The binder covered a varied surface on the tRNA (adenine(22)-N(1))-methyltransferase of an unclassified Pseudomonas: several loops, a stretch of strand bearing aromatic side chains, and a helix rich in arginine and lysine. It was an 87-residue minibinder, and each step tested one or two mutations on the current lead. Nothing was measured in the lab; all structures and binding effects here are computational predictions.

Target sequence: MNENTLSQRLERVAAHVPQGARLADIGSDHGYLPIALKLRGIIVGAIAGEVARTPFQSAQRMVRKHELQDVIDVRLGSGLSVLQPDDAVGAVTMCGMGGETIRDILAADHQRLSGNELLVLQPNVREWVTRGWLNDHGYRIVHEEMLEENAFTYEIVVARRGDGPRYTPQECYFGPLLMAERSPLFLAKWRLNLQRKQRVMASWPKARDVPEAKRQEVGQQVQWITELLG

Starting binder: SKREKKIKKIIELFKEFAKARKVSPEIRKQIKAFEKNIKDLSNSELKNAFDRLLEEAEEDEDSPDGENSEEADELEEEIKKILDELF

In silico complex, binder last:
């Protein structure tokens, strides 16, 4: 992957970034996404946020290589803390991180968002944690999709602030729009997940201590997946 | 090449990690499929794929408590170090 050839996962994220927006890409990977979008004429500018110095310096170097330092601002900071009121961000991307990490980034500094931004999120795991936060904070999920790349299934969640249905915990777990579609990839994911969870539960008599909260969580998930597939 | 040597080392360490962690059959199948395509991936795609595998293993509750978790943690840290060197 490079700034001209994004992975299929990041191409699907890029496809949701609005034409003419200023992008905030949080946890940027060498600035590949904002650089690619700027070179394609999709965005007017970007903020690439990095929490650690080495990735920060790498992104700065890549932006300079393409002579884009006047329109892509690489900032060192934790999550959304890099945003300023006059940044005029129209879209936010957070990709390739866990659902709890995305939730924590949003929870820490969501007040730095004007409320007009489109959120394009790609949680790697525990996607339901991200959906739950969106549901609890006035966001509507406007698009969901799944793809397979390099033997992994990826999910993309697109959301914006606005009126919409409140989702149940079950809908947050599976993805309300993914549930409605029931694609072959969606069903395959949950068939495998069910087998995996059932094997885990069968191993619990041999395990030392499994917290009661964990037992109830997995038990609930097995019940939900069984109902989904049934 | 220097890159090829690092990729081979990461693969070996990850297989040892998977053994130490006793990851589920689903994760072992994912590792096998990933290994087939690894030479065609950029450094960034490699890092993302390995990070995803580590996240899946963390979510994998088939891993036993006890003596192998410290070994798996040490292997995970070594893998992350080599991945950072690819950048």
């Amino acid at each position: 992957m490079n700034e001209n050839t994004l992975s299929q996962r990041l191409e699907r994220v890029a496809a949701h970034v609005p034409q003419g927006a200023r992008l905030a890409d949080i946890g940027s990977d060498h600035g590949y996404l904002p650089i690619a979008l700027k070179l394609r004429g999709i965005i007017v500018g970007a903020i690439a946020g990095e929490v650690a110095r080495t990735p920060f310096q790498s992104a700065q170097r890549m932006v300079r290589k393409h002579e884009l330092q006047d329109v892509i601002d690489v900032r060192l900071g934790s999550g959304l803390s890099v945003l300023q009121p006059d940044d005029a961000v129209g879209a936010v991307t957070m990709c390739g991180m866990g659902g709890e990490t995305i939730r924590d980034i949003l929870a820490a500094d969501h007040q730095r968002l004007s409320g007009n931004e489109l959120l394009v999120l790609q949680p790697n795991v525990r996607e339901w944690v991200t959906r739950g936060w969106l549901n609890d904070h006035g966001y509507r999920i406007v698009h969901e999709e799944m793809l397979e790349e390099n033997a992994f299934t990826y999910e993309i969640v697109v959301a914006r602030r606005g009126d919409g249905p409140r989702y149940t915990p079950q809908e947050c777990y599976f993805g309300p729009l993914l549930m409605a579609e029931r694609s072959p990839l969606f069903l395959a994911k949950w068939r495998l997940n069910l087998q995996r969870k059932q094997r885990v539960m069968a191993s619990w008599p041999k395990a030392r201590d499994v917290p009661e909260a964990k037992r109830q969580e997995v038990g609930q998930q097995v019940q939900w997946i069984t109902e989904l597939l049934g | 090449s220097k890159r090829e040597k690092k990729i081979k080392k990461i693969i070996e360490l990850f297989k040892e990690f998977a053994k130490a962690r006793k990851v589920s059959p689903e994760i072992r199948k994912q590792i096998k499929a990933f290994e087939k395509n690894i030479k065609d991936l950029s450094n960034s795609e490699l890092k993302n794929a390995f990070d995803r595998l580590l996240e899946e293993a963390e979510e994998d509750e088939d891993s036993p408590d006890g003596e192998n978790s410290e070994e798996a943690d040490e292997l995970e840290e070594e893998i992350k170090k080599i991945l950072d060197e690819l950048f």

At the outset, the binder's helix 3 ran past the target's N124, V125, F152 and Y154, with helix 2 also reaching F152. Acidic residues on both helices and in the loop after helix 3 formed salt bridges with the target's R126, R196, R199 and K214.

## Step 1: E58Q+E59D

The binder carrying E58Q+E59D, both in helix 3, was predicted to match the starting design in binding the target. E58 had only grazed the target's R126, and Q58 found no lasting partner. The shorter D59 kept the salt bridge that E59 had made with R126, which may explain why little changed. The starting design remained the current lead.

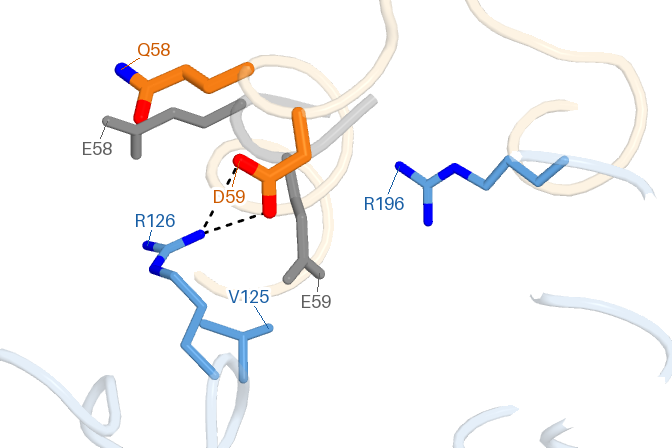
E58Q and E59D near the target's V125, R126 and R196, with old side chains in gray, new ones in orange and target residues in blue. Dashes in these pictures mark polar contacts in a single prediction; the text goes by what most predictions agree on, which may be fewer bonds.

## Step 2: S63E+F87Q

S63E+F87Q favored binding to the target in the prediction. Position 63, in the loop after helix 3, made no regular contact as either serine or glutamate. At the binder's C-terminus, F87 had rested against the target's H30, which the polar Q87 only brushed.

Elsewhere, the binder's N48 gained a hydrogen bond to the target's N124, A49 settled against F152, and E55 formed a salt bridge with R126, while S44 left Y32. The benefit may have come from this seating of helix 3, though neither mutation could be credited alone. Both were carried forward.

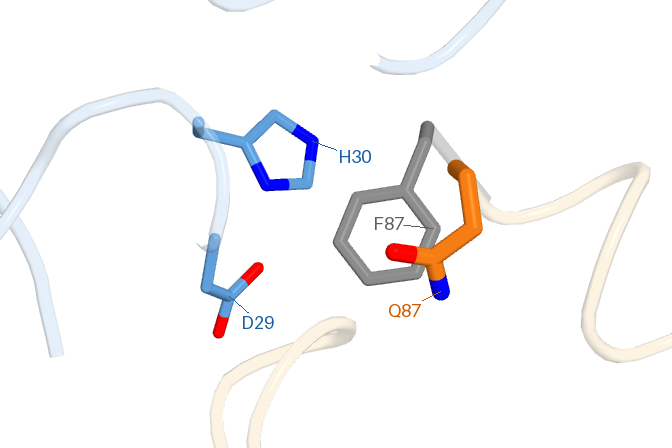
F87Q beside the target's D29 and H30.

## Step 3: S24T+E45F

With S24T+E45F, the modelled binder held the target far less firmly. S24, in the loop just before helix 2, had lightly touched the target's R196. E45, in helix 3, had lain against the target's M1 and S7, close to the like-charged E149.

No reliable binding arrangement emerged for the mutant, so there were no new contacts to interpret. Either the added methyl group at 24 or the aromatic ring at 45 could have been responsible, and both were dropped.

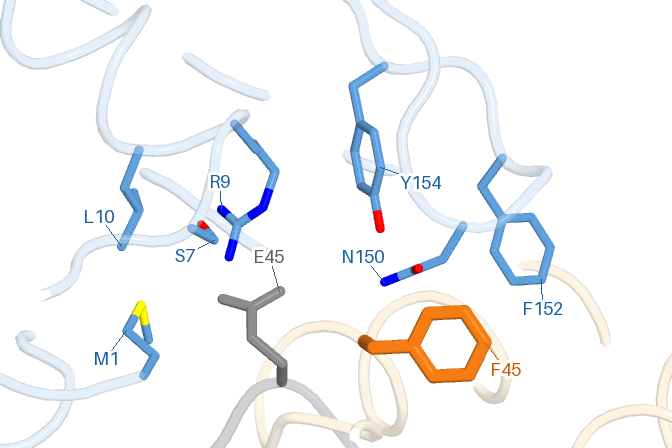
E45F with the target's M1, S7, R9, L10, N150, F152 and Y154.

## Step 4: S44P+N48Q

Checked in silico, S44P+N48Q in helix 3 looked like a downgrade. S44 had hydrogen-bonded to the target's D29, whereas P44, lacking a hydroxyl, leaned on Y32. N48 had hydrogen-bonded to the target's N124 and Y154, but the longer Q48 bonded to R9 instead.

The binder also moved, and its A49 came away from the target's F152. Losing the polar links that positioned helix 3 was a plausible cause, although the two mutations were not separated. The current lead stayed.

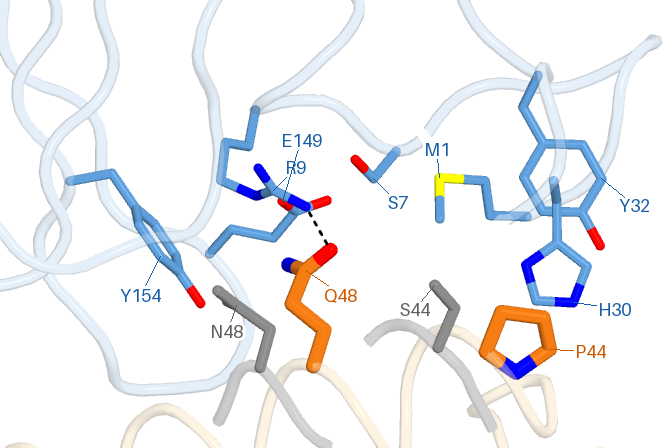
S44P and N48Q among target residues including R9, H30, Y32 and Y154.

## Step 5: E26W+D60Q

Introduced into the current lead, E26W+D60Q produced a predicted loss in binding. E26, in helix 2, had formed a salt bridge with the target's R199, and D60, in the loop after helix 3, had formed one with R196. Neither replacement carried a charge: W26 lay against the target's L192, and Q60 just skimmed V200.

The binder repositioned and picked up hydrogen bonds to the target's N150 and N124. These and the tryptophan's hydrophobic contact apparently did not repay the lost pairing with the arginines. Neither mutation was kept.

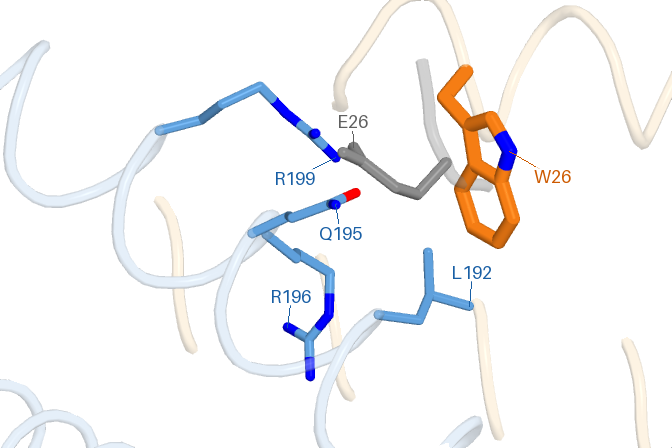
E26W next to the target's L192, Q195, R196 and R199.

## Step 6: A33I+L53F

The design with A33I+L53F was predicted to underperform the current lead by a wide margin. Position 33, in helix 2, only grazed the target's A151 before and after. In helix 3, L53 had sat against the target's F152, yet the larger F53 hardly reached it.

The binder shifted, separating its P25 from the target's R199 and its E26 from R196. The added bulk may have disturbed how the two helices fitted together around F152. The pair was discarded.

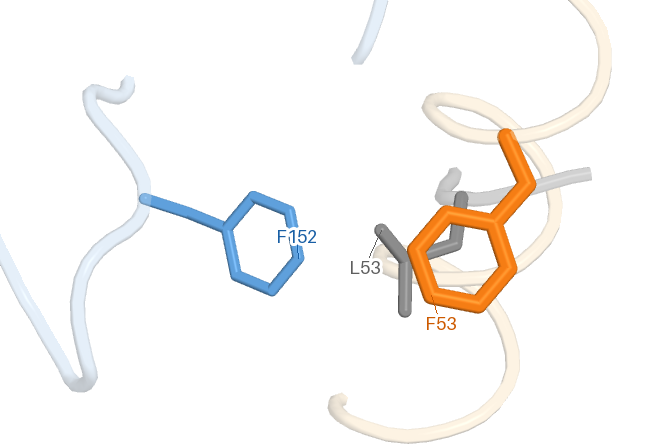
L53F and the target's F152.

## Step 7: E56L

E56L, in helix 3, disfavored binding in the model. E56 had engaged the target's R196 through a salt bridge and a backbone hydrogen bond. L56 gave these up and lay against the target's F152.

Leucine is a natural partner for an aromatic ring, and the binder's D62 also gained a salt bridge with the target's K214. Even so, this single mutation suggested that the link to R196 was worth more. E56 stayed.

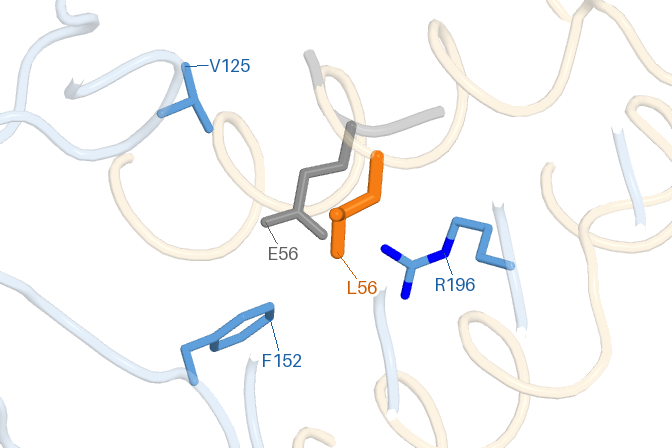
E56L with the target's V125, F152 and R196.

## Step 8: E45I

With E45I, the binder was predicted to hold the target more firmly. E45 had touched the target's M1 and S7, but had also placed a negative charge near E149. The neutral I45 made only glancing contact with the target's N150.

The binder settled into a new position, with its Q30 against the target's A151, N48 against N124, and S44 hydrogen-bonded to R9. Some contacts with the target's M1, R196 and R199 fell away. Since isoleucine itself touched so little, relief of charge repulsion and the reseating were the likelier explanations. Neutrality was no guarantee, as phenylalanine here had fared badly alongside S24T. E45I joined the current lead.

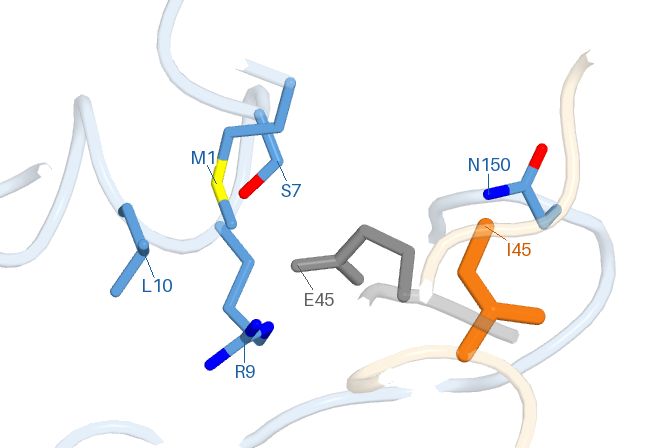
E45I near the target's M1, S7, R9, L10 and N150.

## Step 9: S24D

In silico, S24D looked like a major downgrade. S24 had only brushed the target's R196 and R199, while D24 pressed against R196 and formed a salt bridge with R199.

Those contacts looked favorable and did not explain the result. A serine just before a helix often caps it, so the local shape may have mattered, but aspartate can cap helices too. Serine was retained.

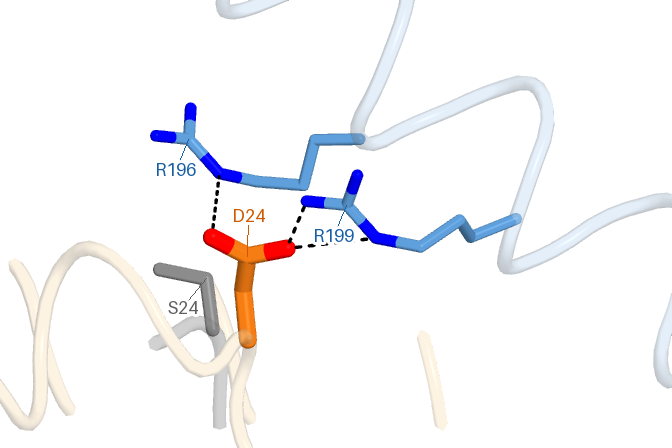
S24D beside the target's R196 and R199.

## Step 10: Q30K

Placed in helix 2 of the current lead, Q30K produced a large loss in computed binding. Q30 had nestled against the target's A151 and F152 and hydrogen-bonded to the A151 backbone. K30 kept only the F152 contact.

The binder moved, pulling its F34 off the target's F152 and its N48 out of its snug contact with N124. In this design, lysine seemed unable to preserve the anchor at A151 and the fit around it. The mutation was set aside.

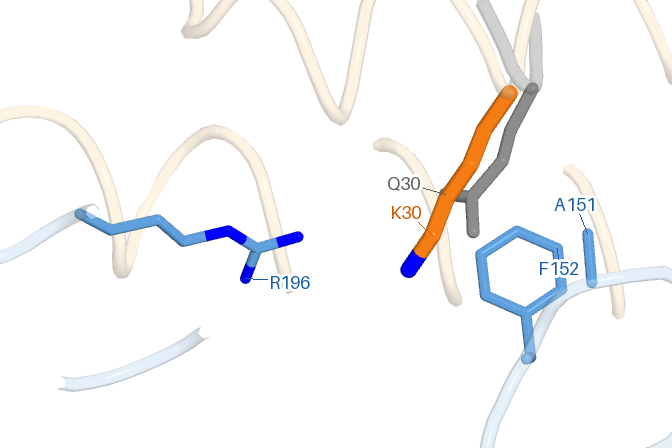
Q30K with the target's A151, F152 and R196.

## Step 11: A57R

The binder bearing A57R, in helix 3, fell far short of the current lead in predicted binding. Neither alanine nor arginine made a persistent contact with the target, so the interface offered no direct explanation. A long, charged side chain might have upset the binder's own packing, or weakened its attraction to the target's basic helix. A57 remained.

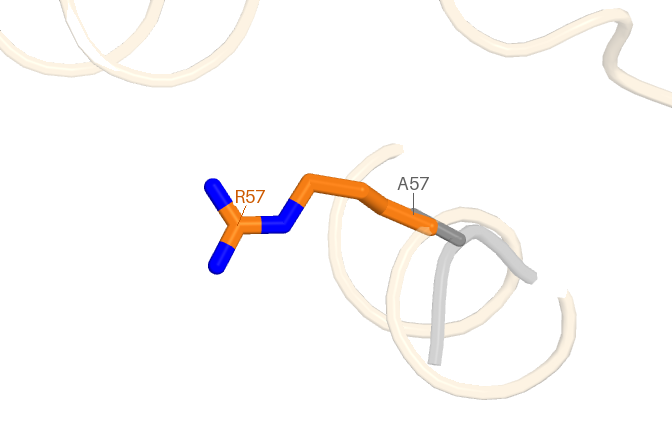
A57R, with no target residue close enough to be drawn.

## Step 12: S24Q+P25N

S24Q+P25N, at the start of helix 2, was predicted to disfavor binding strongly. S24 had lightly touched the target's R196 and R199, and P25 had grazed R199. Neither replacement stayed in touch with the target, and the binder docked in a different way.

Serine followed by proline is a common way to begin a helix, so the pair may have mattered more for shape than for contact. The current lead was unchanged.

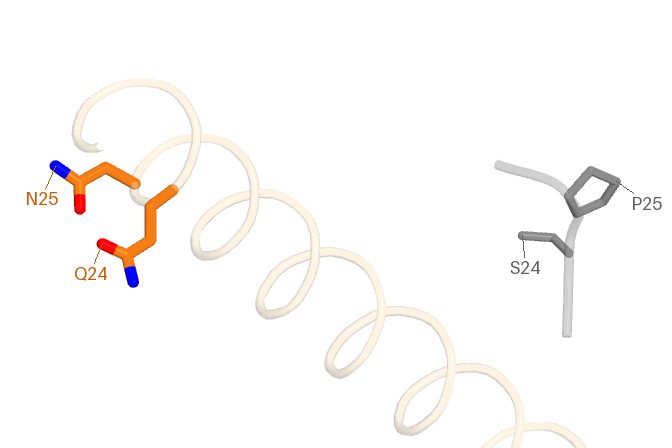
S24Q and P25N, with the old binder laid onto the new pose and no target residue near enough to be drawn.

## Step 13: S24Q+F34Y

With S24Q+F34Y, the binder was expected to hold the target much less firmly. F34, in helix 2, had rested against the target's F152, and tyrosine added a polar hydroxyl to that hydrophobic contact. The mutant had no trustworthy docked structure in which to judge either side chain.

Every design that replaced S24 had done far worse, so the tyrosine could not be singled out. Neither mutation went forward.

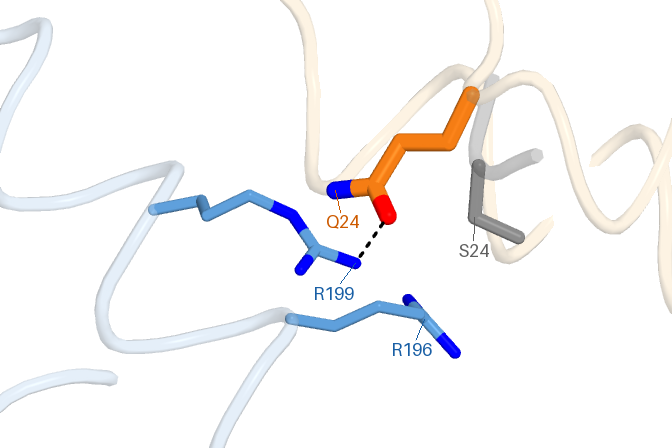
S24Q near the target's R196 and R199.

## Step 14: N48R

The calculation on N48R, in helix 3, made it look like a wash. N48 had lain against the target's N124 and Y154 and hydrogen-bonded to Y154. R48 still touched both, reached F152 as well, and moved its hydrogen bond to the backbone of T153.

Meanwhile, the binder's Q30 lost its hold on the target's A151, and R52 lost its hydrogen bond to the N124 backbone. Gains and losses appeared to cancel, and N48 was kept.

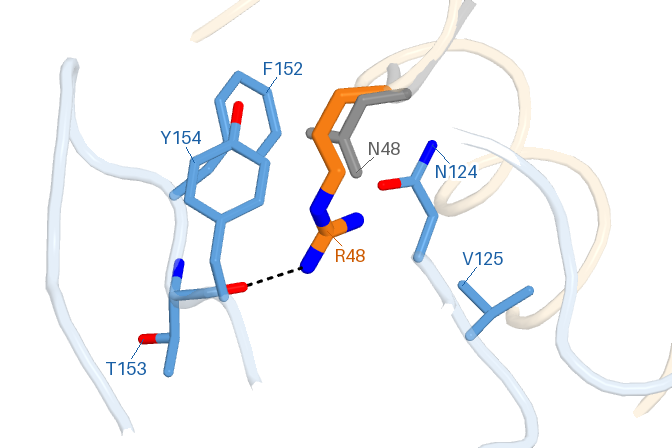
N48R among the target's N124, V125, F152, T153 and Y154.

## Step 15: R52H+P64K

Added to the current lead, R52H+P64K produced a predicted gain in binding. R52, in helix 3, had hydrogen-bonded to the backbone of the target's N124 and T153 while lying against V125 and F152. The more compact H52 kept all of this except the T153 bond, and the binder's A49 regained contact with F152.

In the loop after helix 3, P64 had stayed clear of the target. K64 touched the target's D209, though it also approached the like-charged R208. A closer fit at F152, the new loop contact or both could have helped. Both mutations were carried forward.

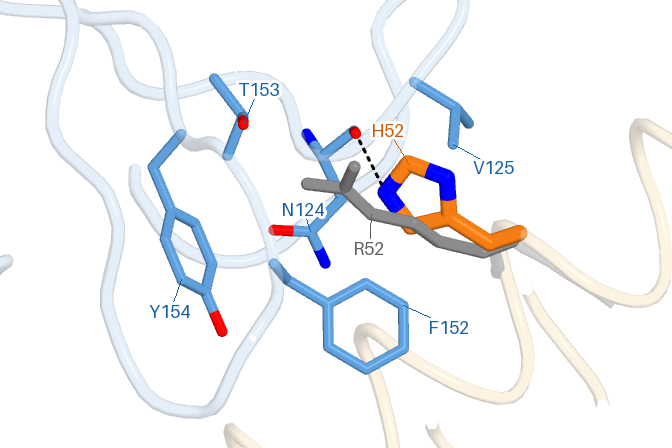
R52H with the target's N124, V125, F152, T153 and Y154.

## Step 16: Q30K+A49L

The variant with Q30K+A49L was predicted to bind about as well as the current lead. This time K30 preserved the glutamine's contacts with the target's A151 and F152, including the backbone hydrogen bond. L49, in helix 3, lay against F152 as alanine had.

The contrast with step 10 suggested that lysine's effect depended on its surroundings. A49L, the newly inherited R52H+P64K, or their combination could have made the difference. With no clear gain, the current lead stayed.

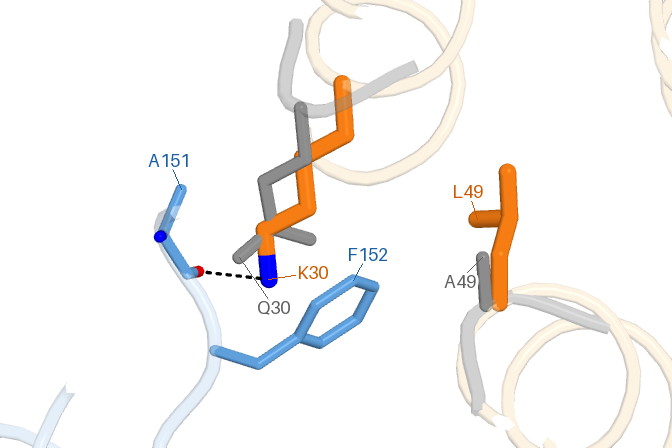
Q30K and A49L beside the target's A151 and F152.

## What the target wanted

The best design came from step 15 and carried E45I+R52H+S63E+P64K+F87Q. It was predicted to bind far better than the starting design, with a confidently modelled interface.

Final binder: SKREKKIKKIIELFKEFAKARKVSPEIRKQIKAFEKNIKDLSNSILKNAFDHLLEEAEEDEDEKDGENSEEADELEEEIKKILDELQ

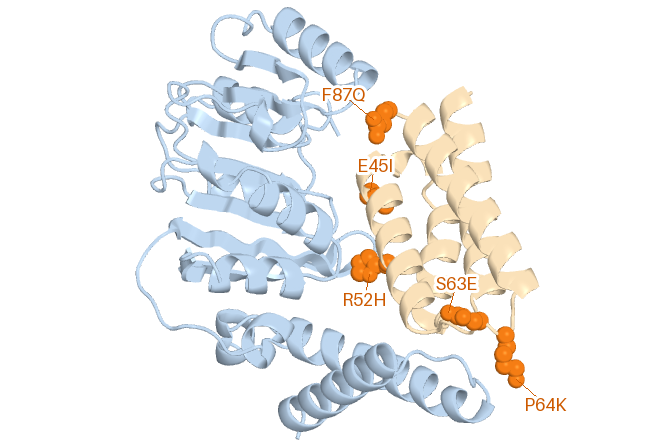
The whole final complex, with the target in pale blue, the binder in pale orange and the side chains that differ from the start as orange spheres.

The predictions favored a close fit around the target's F152, supplied by the binder's Q30, F34, A49 and H52. Position 30 did best when it could hydrogen-bond to the A151 backbone, and position 52 when it could bond to the N124 backbone. Position 48 suited a polar side chain that stayed against N124 and Y154, whether asparagine or arginine. At 45, near the target's E149, isoleucine was preferred to glutamate.

Facing the target's basic residues, the models favored acids. The best-supported case was the binder's E56 with R196. The final design also paired its E26 with R199, E58 with R126, E59 with R196 and K197, and E61 with K214.

The predictions argued against trading the acids at 26, 56 and 60 for neutral side chains, enlarging 33 and 53 together, or putting arginine at 57. They also consistently favored leaving S24 alone, even when a replacement offered a new salt bridge.